Engineer: The target is a PIN domain-containing protein from Asticcacaulis: MTAVLDSSAVLALLWREKGCDIVETYLRDAMISTINLAEVYTKCTERSVDPGVVASVLAKQSVTIVDFSAPQALLAGKLRQQTKALGLSLGDRACLAVAMMERATVVTADKPWANVGLNLKIVVIR

The starting design is a 64-residue minibinder: MALKKKPTYEEMEEFRKAVKEGQDILRKALKALGFSEKDTEEIAEKFKNLALGAILQAWAASLQ

The predicted pose of the binder on its target:
Amino acid sequence: MTAVLDSSAVLALLWREKGCDIVETYLRDAMISTINLAEVYTKCTERSVDPGVVASVLAKQSVTIVDFSAPQALLAGKLRQQTKALGLSLGDRACLAVAMMERATVVTADKPWANVGLNLKIVVIR
Amino acid sequence: MALKKKPTYEEMEEFRKAVKEGQDILRKALKALGFSEKDTEEIAEKFKNLALGAILQAWAASLQ
Repeated sequence: MTAVLDSSAVLALLWREKGCDIVETYLRDAMISTINLAEVYTKCTERSVDPGVVASVLAKQSVTIVDFSAPQALLAGKLRQQTKALGLSLGDRACLAVAMMERATVVTADKPWANVGLNLKIVVIR
Repeated sequence: MALKKKPTYEEMEEFRKAVKEGQDILRKALKALGFSEKDTEEIAEKFKNLALGAILQAWAASLQ
């Protein structure tokens, strides 16, 4: 099963937050968009963590980093109307766009995603 | 510095609880020194961030 992780799921994995064991069950074929990776790196910078540490951990966990494409950008823009009421950020819409185009399961820690009303399998880990 | 093993969720919950308690102690001390509420919270947040960063780096070192 192909999975795409948003930033909250990756942070749960890295810092062993509630639901991290669920994230681990999706790592055999997991990816993260470079948009969401930038959010993870932002948190790491705030916590004085070397970015190379994050890259090393993700590689050891078999998480594939995928570039954010122009077609995905268009879809993320189109998703704003459907997601605005839930307060989903551009980064959140980027993750959803990747999942729609890859026909992947979304793994997230953010409960409002369960109500997004898109034709996707969404796993909320806590 | 390296951890001997990957921390469990439960171990990290205890760590996060200890950090929160440390933040409360630090807030009281900073207020007693005359720091503003804003500066107190900024310092307490930096304390938490450094503690959490150190744990991730120690775990990552164990993956070598």

How does it sit?

Analyst: The binder's Lys6, Pro7, Tyr9, Met12 and Arg16, from its opening loop and first helix, gather around the target's Trp15 to Lys18. Its second helix lays Leu52, Leu56 and Trp59 across a largely hydrophobic patch that includes target Leu14, Trp15, Val49 and Val57. All structures and binding effects here are computed, not measured.

Engineer: Does the binder do better with glutamine in place of Thr8, aspartate in place of Tyr9 and tyrosine in place of Leu50?

Analyst: No, it is predicted to do far worse, with no reliable pose. Thr8 and Leu50 only graze the target, whereas Tyr9 rests against target Glu17 and Lys18. Trading that ring for a negative charge beside Glu17 may be the main cost.

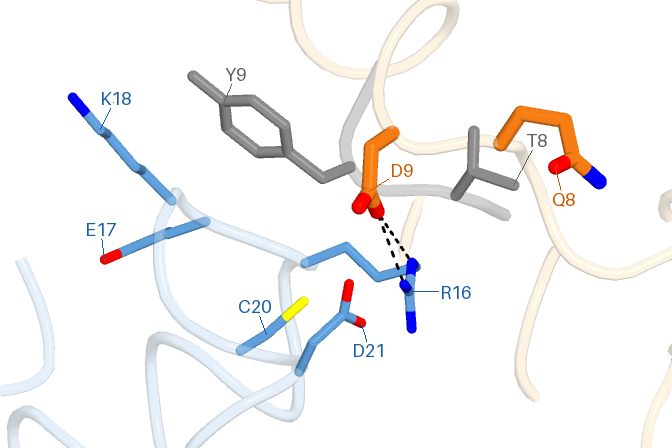
Aspartate in place of Tyr9 and glutamine in place of Thr8 near target Arg16, Glu17 and Lys18, with old side chains gray, new ones orange and target residues blue. Throughout, dashed lines are the polar contacts of just the one model drawn; some don't hold up in repeat predictions, and the text doesn't count them.

Engineer: Is binding tighter or looser with glycine in place of Ala60 and phenylalanine in place of Leu63?

Analyst: Tighter, by prediction, making this the best design so far. Gly60 only brushes target Val53, and Phe63 stays against Lys60 but loses leucine's Val57 contact and backbone hydrogen bond. Gains nearby may compensate: binder Trp59 hydrogen-bonds to the target's Leu14 backbone, and binder Gln64 meets Val53.

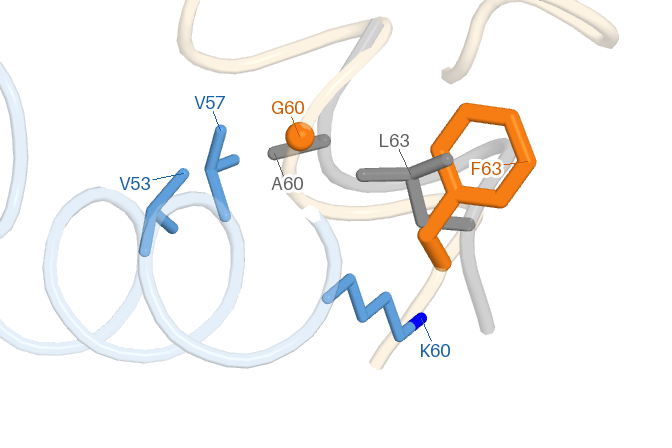
Phenylalanine in place of Leu63 and glycine in place of Ala60, near target Val53, Val57 and Lys60.

Engineer: Building on that, is binding better with valine in place of Thr8 and aspartate in place of Gly53?

Analyst: No, it is predicted to be far worse, and the binder's placement becomes uncertain. Gly53, in the second helix, lies close to target Trp15, Arg47 and Val49, where a charged side chain probably lacks room.

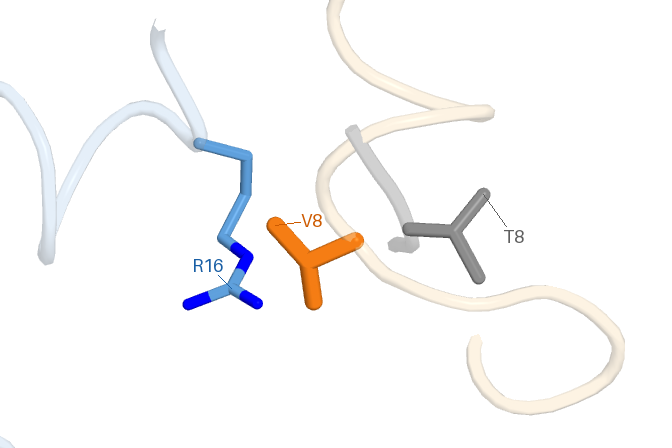
Valine in place of Thr8 near target Arg16, laid onto the earlier design's pose.

Engineer: Tyrosine in place of Thr8 and tryptophan in place of the binder's Arg16: good or bad for binding?

Analyst: Bad; predicted binding drops sharply, leaving no dependable pose. The binder's arginine hydrogen-bonds to the backbone of target Trp15 and Arg16, which a bulky indole is unlikely to reproduce.

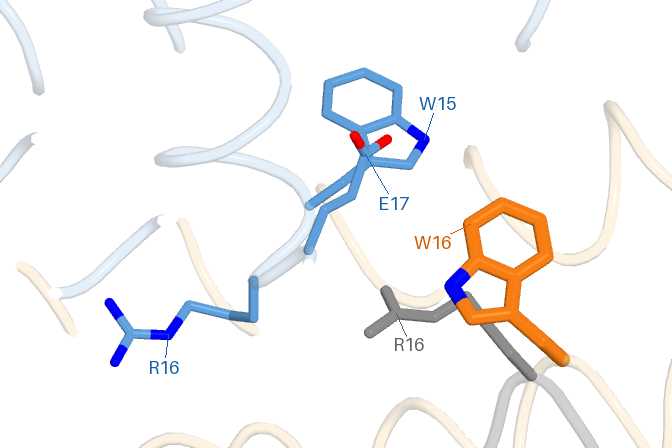
Tryptophan in place of binder Arg16, near target Trp15, Arg16 and Glu17.

Engineer: Does histidine in place of Tyr9, with valine in place of Leu50, outperform the best design so far?

Analyst: No, it is predicted to underperform. His9 keeps the contacts with target Glu17 and Lys18 and adds a hydrogen bond to the target's Arg16 backbone. However, Val50 loses a faint touch on target Ser48, and the recent gains at binder Trp59 and Gln64 disappear, perhaps outweighing that bond.

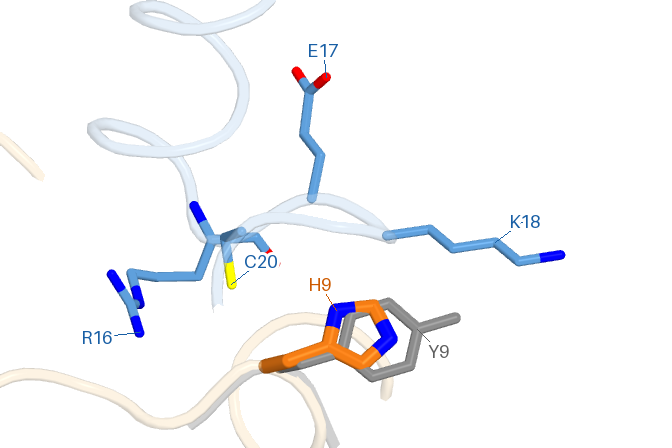
Histidine in place of Tyr9, near target Arg16, Glu17 and Lys18.

Engineer: Tighter or looser with methionine in place of both Gly53 and Gln57?

Analyst: Far looser in the prediction, with no settled placement. Gln57 hydrogen-bonds to the target's Asp50 backbone, which methionine's side chain cannot match, and Met53 probably crowds the surface around target Trp15.

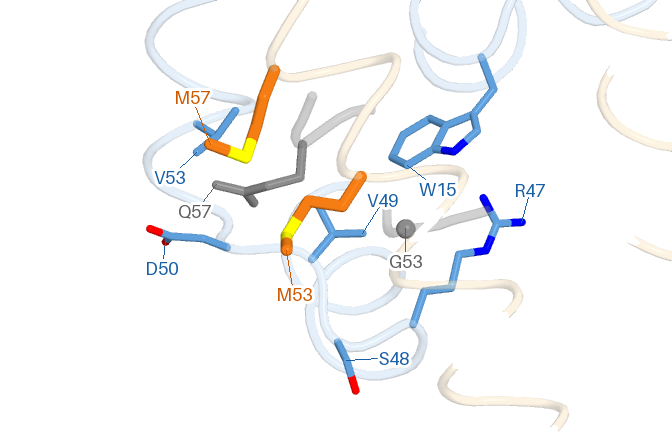
Methionine in place of Gln57 and Gly53, near target Trp15, Arg47, Val49 and Asp50.

Engineer: Is binding better with methionine in place of Tyr9 and leucine in place of Gln64?

Analyst: No, it is computed to be worse. Met9 retains target Glu17 and Lys18 and also reaches Cys20, but Leu64 only skims target Val53. Binder Lys48 also comes near target Arg47, so repulsion may contribute.

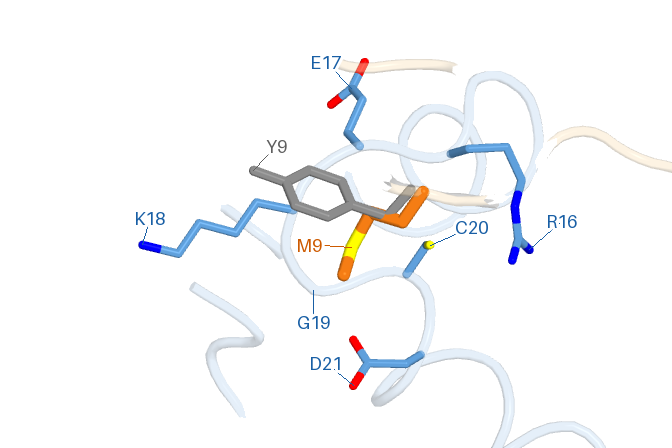
Methionine in place of Tyr9, near target Glu17, Lys18 and Cys20.

Engineer: Asparagine in place of Tyr9 and aspartate in place of Gly53: good or bad?

Analyst: Bad; expected binding falls steeply, and no clear pose emerges. Asparagine offers target Glu17 and Lys18 less surface than tyrosine does. Both designs with Asp53 fare very poorly, which casts suspicion on it without isolating it.

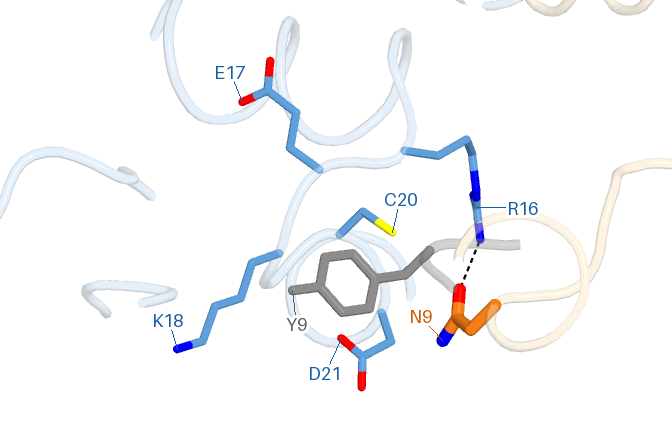
Asparagine in place of Tyr9, near target Arg16, Glu17 and Lys18.

Engineer: Does glycine in place of Ala61, with histidine in place of Phe63, beat the best design so far?

Analyst: No, its predicted binding is weaker. His63 has a backbone hydrogen bond to target Lys60 instead of phenylalanine's packing, while binder Trp59 loses its hydrogen bond and Gln64 its Val53 contact. Gly61 grazes the target as alanine does, but may loosen the helix end.

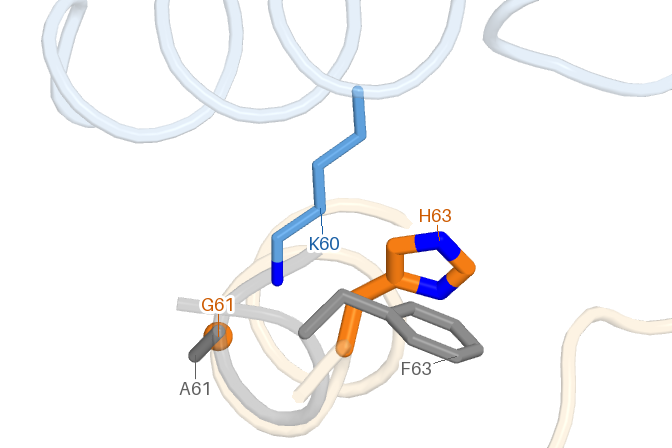
Histidine in place of Phe63 and glycine in place of Ala61, near target Lys60.

Engineer: Tighter or looser with valine in place of binder Arg16 and alanine in place of Leu56?

Analyst: Much looser, as modelled, with no trustworthy pose. Valine cannot supply arginine's side-chain hydrogen bonds, and alanine is probably too short to fill leucine's place among target Leu14, Trp15 and Val49. Either loss could be responsible.

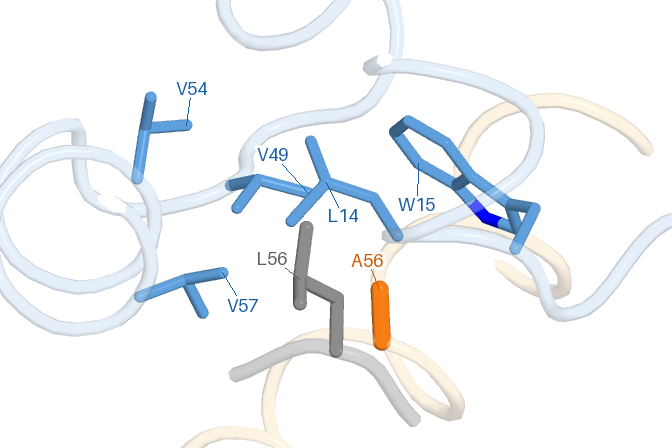
Alanine in place of Leu56, near target Leu14, Trp15 and Val49.

Engineer: Is binding better with tryptophan in place of Met12, isoleucine in place of Gly53 and aspartate in place of Ser62?

Analyst: No, the prediction is far worse, and the docking is unresolved. Met12 lies against target Arg16 and Gly53 close to Trp15, so extra bulk at either could push the chains apart. Ser62 has no lasting contact to lose.

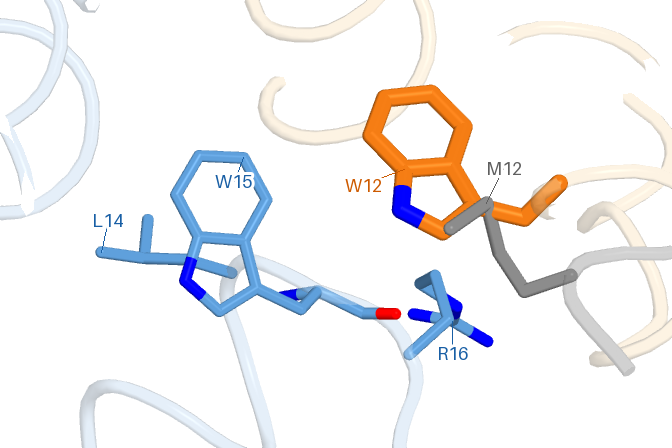
Tryptophan in place of Met12, near target Leu14, Trp15 and Arg16.

Engineer: Lysine in place of Leu52 and isoleucine in place of Phe63: good or bad?

Analyst: Bad; modelled binding drops greatly, without a credible pose. Leu52 nestles against target Trp15 and Arg47, so lysine would bring positive charge beside an arginine. Losing the Phe63 ring against target Lys60 may add to the cost.

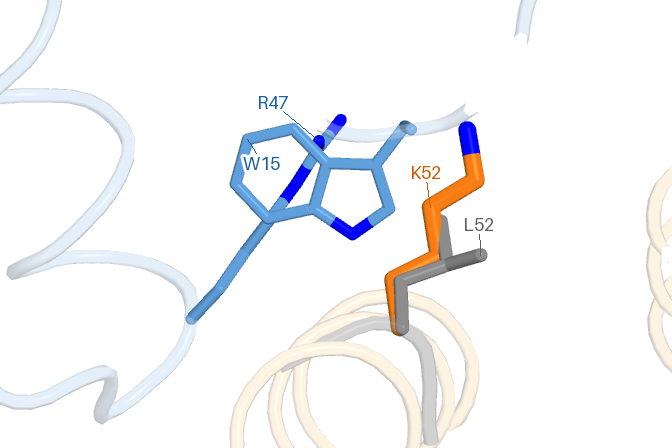
Lysine in place of Leu52, near target Trp15 and Arg47.

Engineer: Does isoleucine in place of Gln57, with phenylalanine in place of Trp59, outperform the best design so far?

Analyst: Yes, it is predicted to bind better, and both mutations carry forward. The old side chains' hydrogen bonds to the target backbone, at Asp50 and Leu14, are gone, and Ile57 only brushes target Ser48. Phe59 lies against target Arg16 rather than Leu14 and Val57, while binder Phe63 leaves Lys60 for Leu13 and Leu14. The smaller ring at 59 may let Phe63 reach that hydrophobic surface.

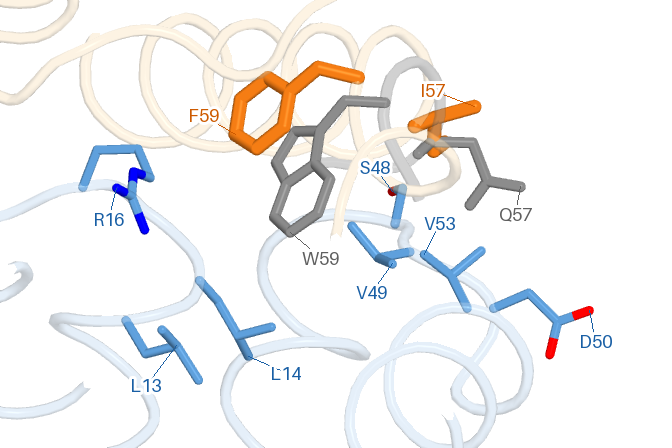
Phenylalanine in place of Trp59 and isoleucine in place of Gln57, near target Leu13, Leu14, Arg16, Ser48 and Asp50.

Engineer: Tighter or looser with serine in place of Asn49, tyrosine in place of Phe59 and asparagine in place of Phe63?

Analyst: Far looser, by prediction, with no convincing placement. Asn49 sits against target Glu46 and Arg47, and Phe63 against Leu13, Leu14 and Val57. A small polar asparagine seems ill suited to that greasy patch, though the other mutations may matter too.

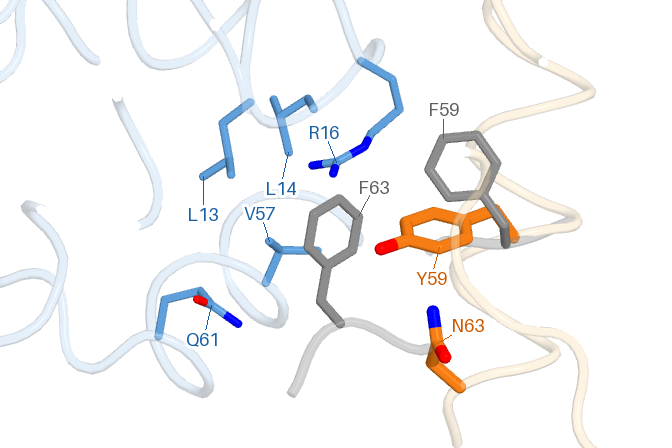
Asparagine in place of Phe63 and tyrosine in place of Phe59, laid onto the earlier pose near target Leu13, Leu14, Arg16 and Val57.

Engineer: Is binding better with valine in place of Ala18, alanine in place of Gly60 and proline in place of Ala61?

Analyst: Better, yes, in the prediction, and this becomes the best design so far. The contacts don't explain it. Val18 makes no steady contact, Ala60 touches only lightly, Pro61 loses a backbone hydrogen bond to target Lys60, and Phe63 loses target Leu14. A stiffer helix end is one possibility.

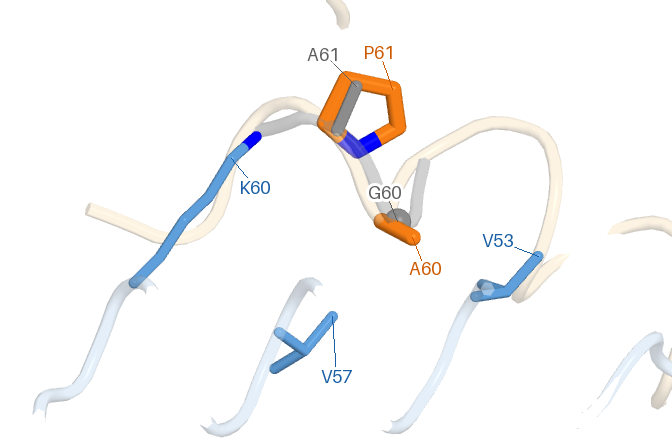
Alanine in place of Gly60 and proline in place of Ala61, near target Val53, Val57 and Lys60.

Engineer: Alanine in place of Pro7, with asparagine in place of both Leu56 and Pro61: good or bad?

Analyst: Bad; computed binding falls a long way, and the pose is uncertain. Pro7 meets target Arg16 through packing and a backbone hydrogen bond. Asn56 would put a polar amide among target Leu14, Trp15 and Val49, where shedding its water is probably costly.

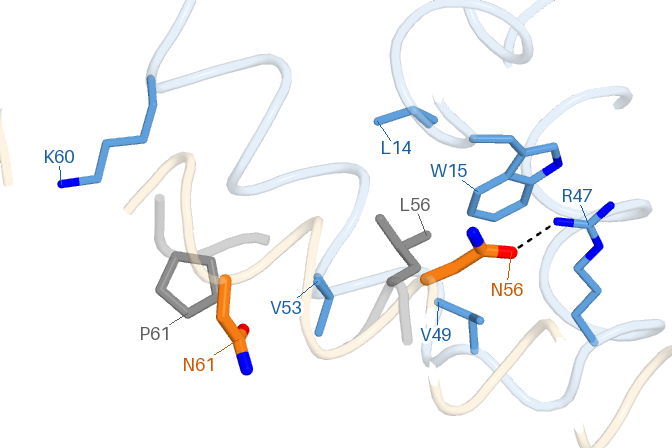
Asparagine in place of Leu56 and Pro61, near target Leu14, Trp15, Val49 and Lys60.

Engineer: Does the binder do better with aspartate in place of Asn49, isoleucine in place of Leu52 and asparagine in place of Phe63?

Analyst: No, it is expected to do far worse, and cannot be placed reliably. Asp49 might repel target Glu46, isoleucine's branching might spoil the fit against target Trp15, and Asn63 removes the ring covering target Leu13 and Val57.

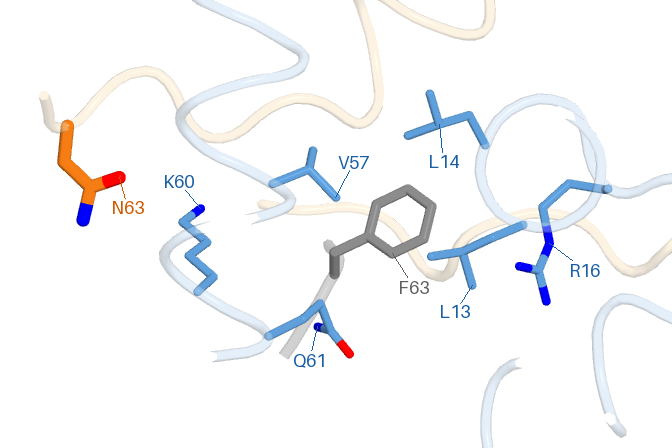
Asparagine in place of Phe63, laid onto the earlier pose near target Leu13, Leu14 and Val57.

Engineer: Tighter or looser with leucine in place of Lys6 and methionine in place of Phe63?

Analyst: Much looser, as predicted. Leu6 still touches target Arg16 and removes a like-charge pairing there, but forfeits lysine's salt bridge with target Glu24. Met63 meets target Val53 instead of Leu13 and Val57. Binder Pro7, Met12 and Asn49 lose contacts while Leu56 and Phe59 gain some, suggesting a shifted fit.

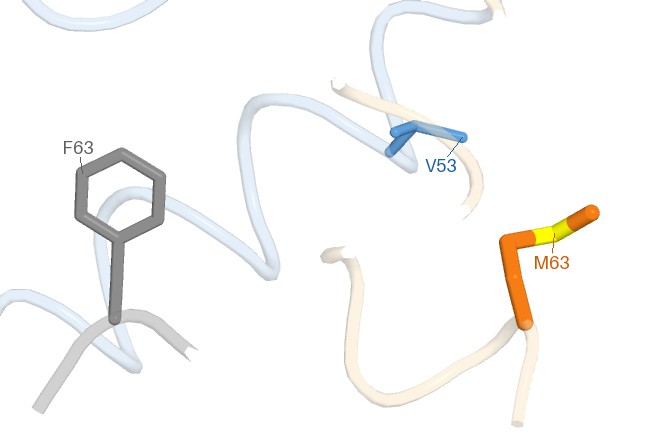
Methionine in place of Phe63 near target Val53, with the old binder laid onto the new pose.

Engineer: Is binding better with methionine in place of Lys6, arginine in place of Pro7 and valine in place of Ile57?

Analyst: No, it is predicted to be worse, although Phe63 regains target Leu14. Arg7 keeps the backbone hydrogen bond to target Arg16 but loses proline's packing, and position 57 remains peripheral. The salt bridge to target Glu24 disappears again, a plausible cost in both designs lacking Lys6.

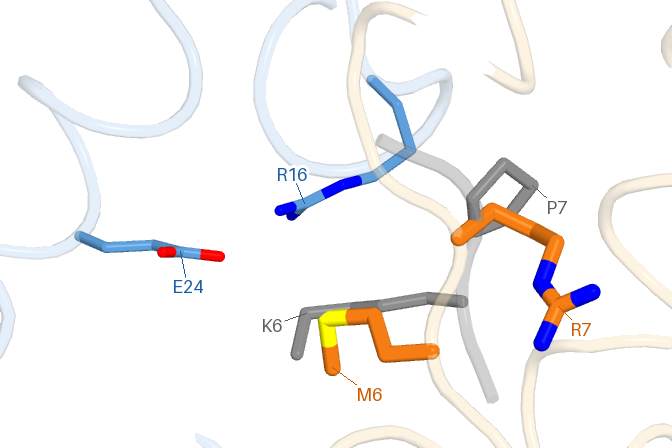
Methionine in place of Lys6 and arginine in place of Pro7, near target Arg16 and Glu24.

Engineer: Which design is best overall?

Analyst: The one carrying Val18, Ile57, Phe59, Pro61 and Phe63, with Ala60 restored. It is predicted to bind far better than the start, with a confidently modelled interface: MALKKKPTYEEMEEFRKVVKEGQDILRKALKALGFSEKDTEEIAEKFKNLALGAILIAFAPSFQ

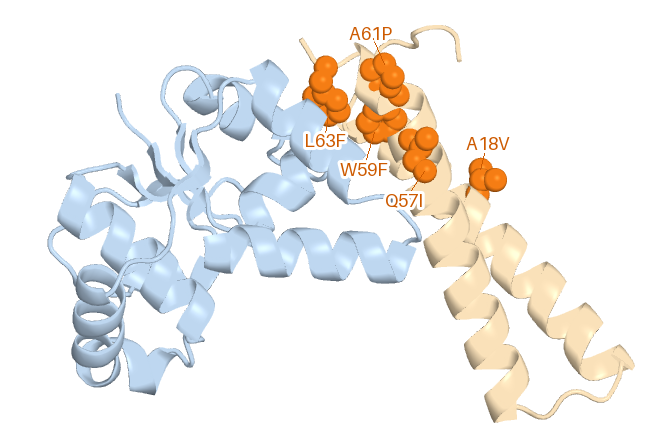
The whole final complex, with the target pale blue, the binder pale orange and side chains that differ from the start as orange spheres.

Engineer: What does this target want from a binder?

Analyst: Around the target's Trp15 to Lys18, the predictions favor binder Pro7, Tyr9 and Met12 for packing, Arg16 for hydrogen bonds to the backbone, and a positive Lys6 to pair with nearby target Glu24.

Along the second helix, they favor a neutral Asn49 beside target Glu46 and Arg47, and leucines at 52 and 56 against target Trp15. Phenylalanine suits position 59, against target Arg16, and position 63, against target Leu13 and Val57.

Because the mutations come in groups, each preference is an inference. The predictions argue against bulk or charge at Gly53, small or polar replacements for the two leucines, and giving up Lys6, Arg16 or the rings of Tyr9 and Phe63 on the binder.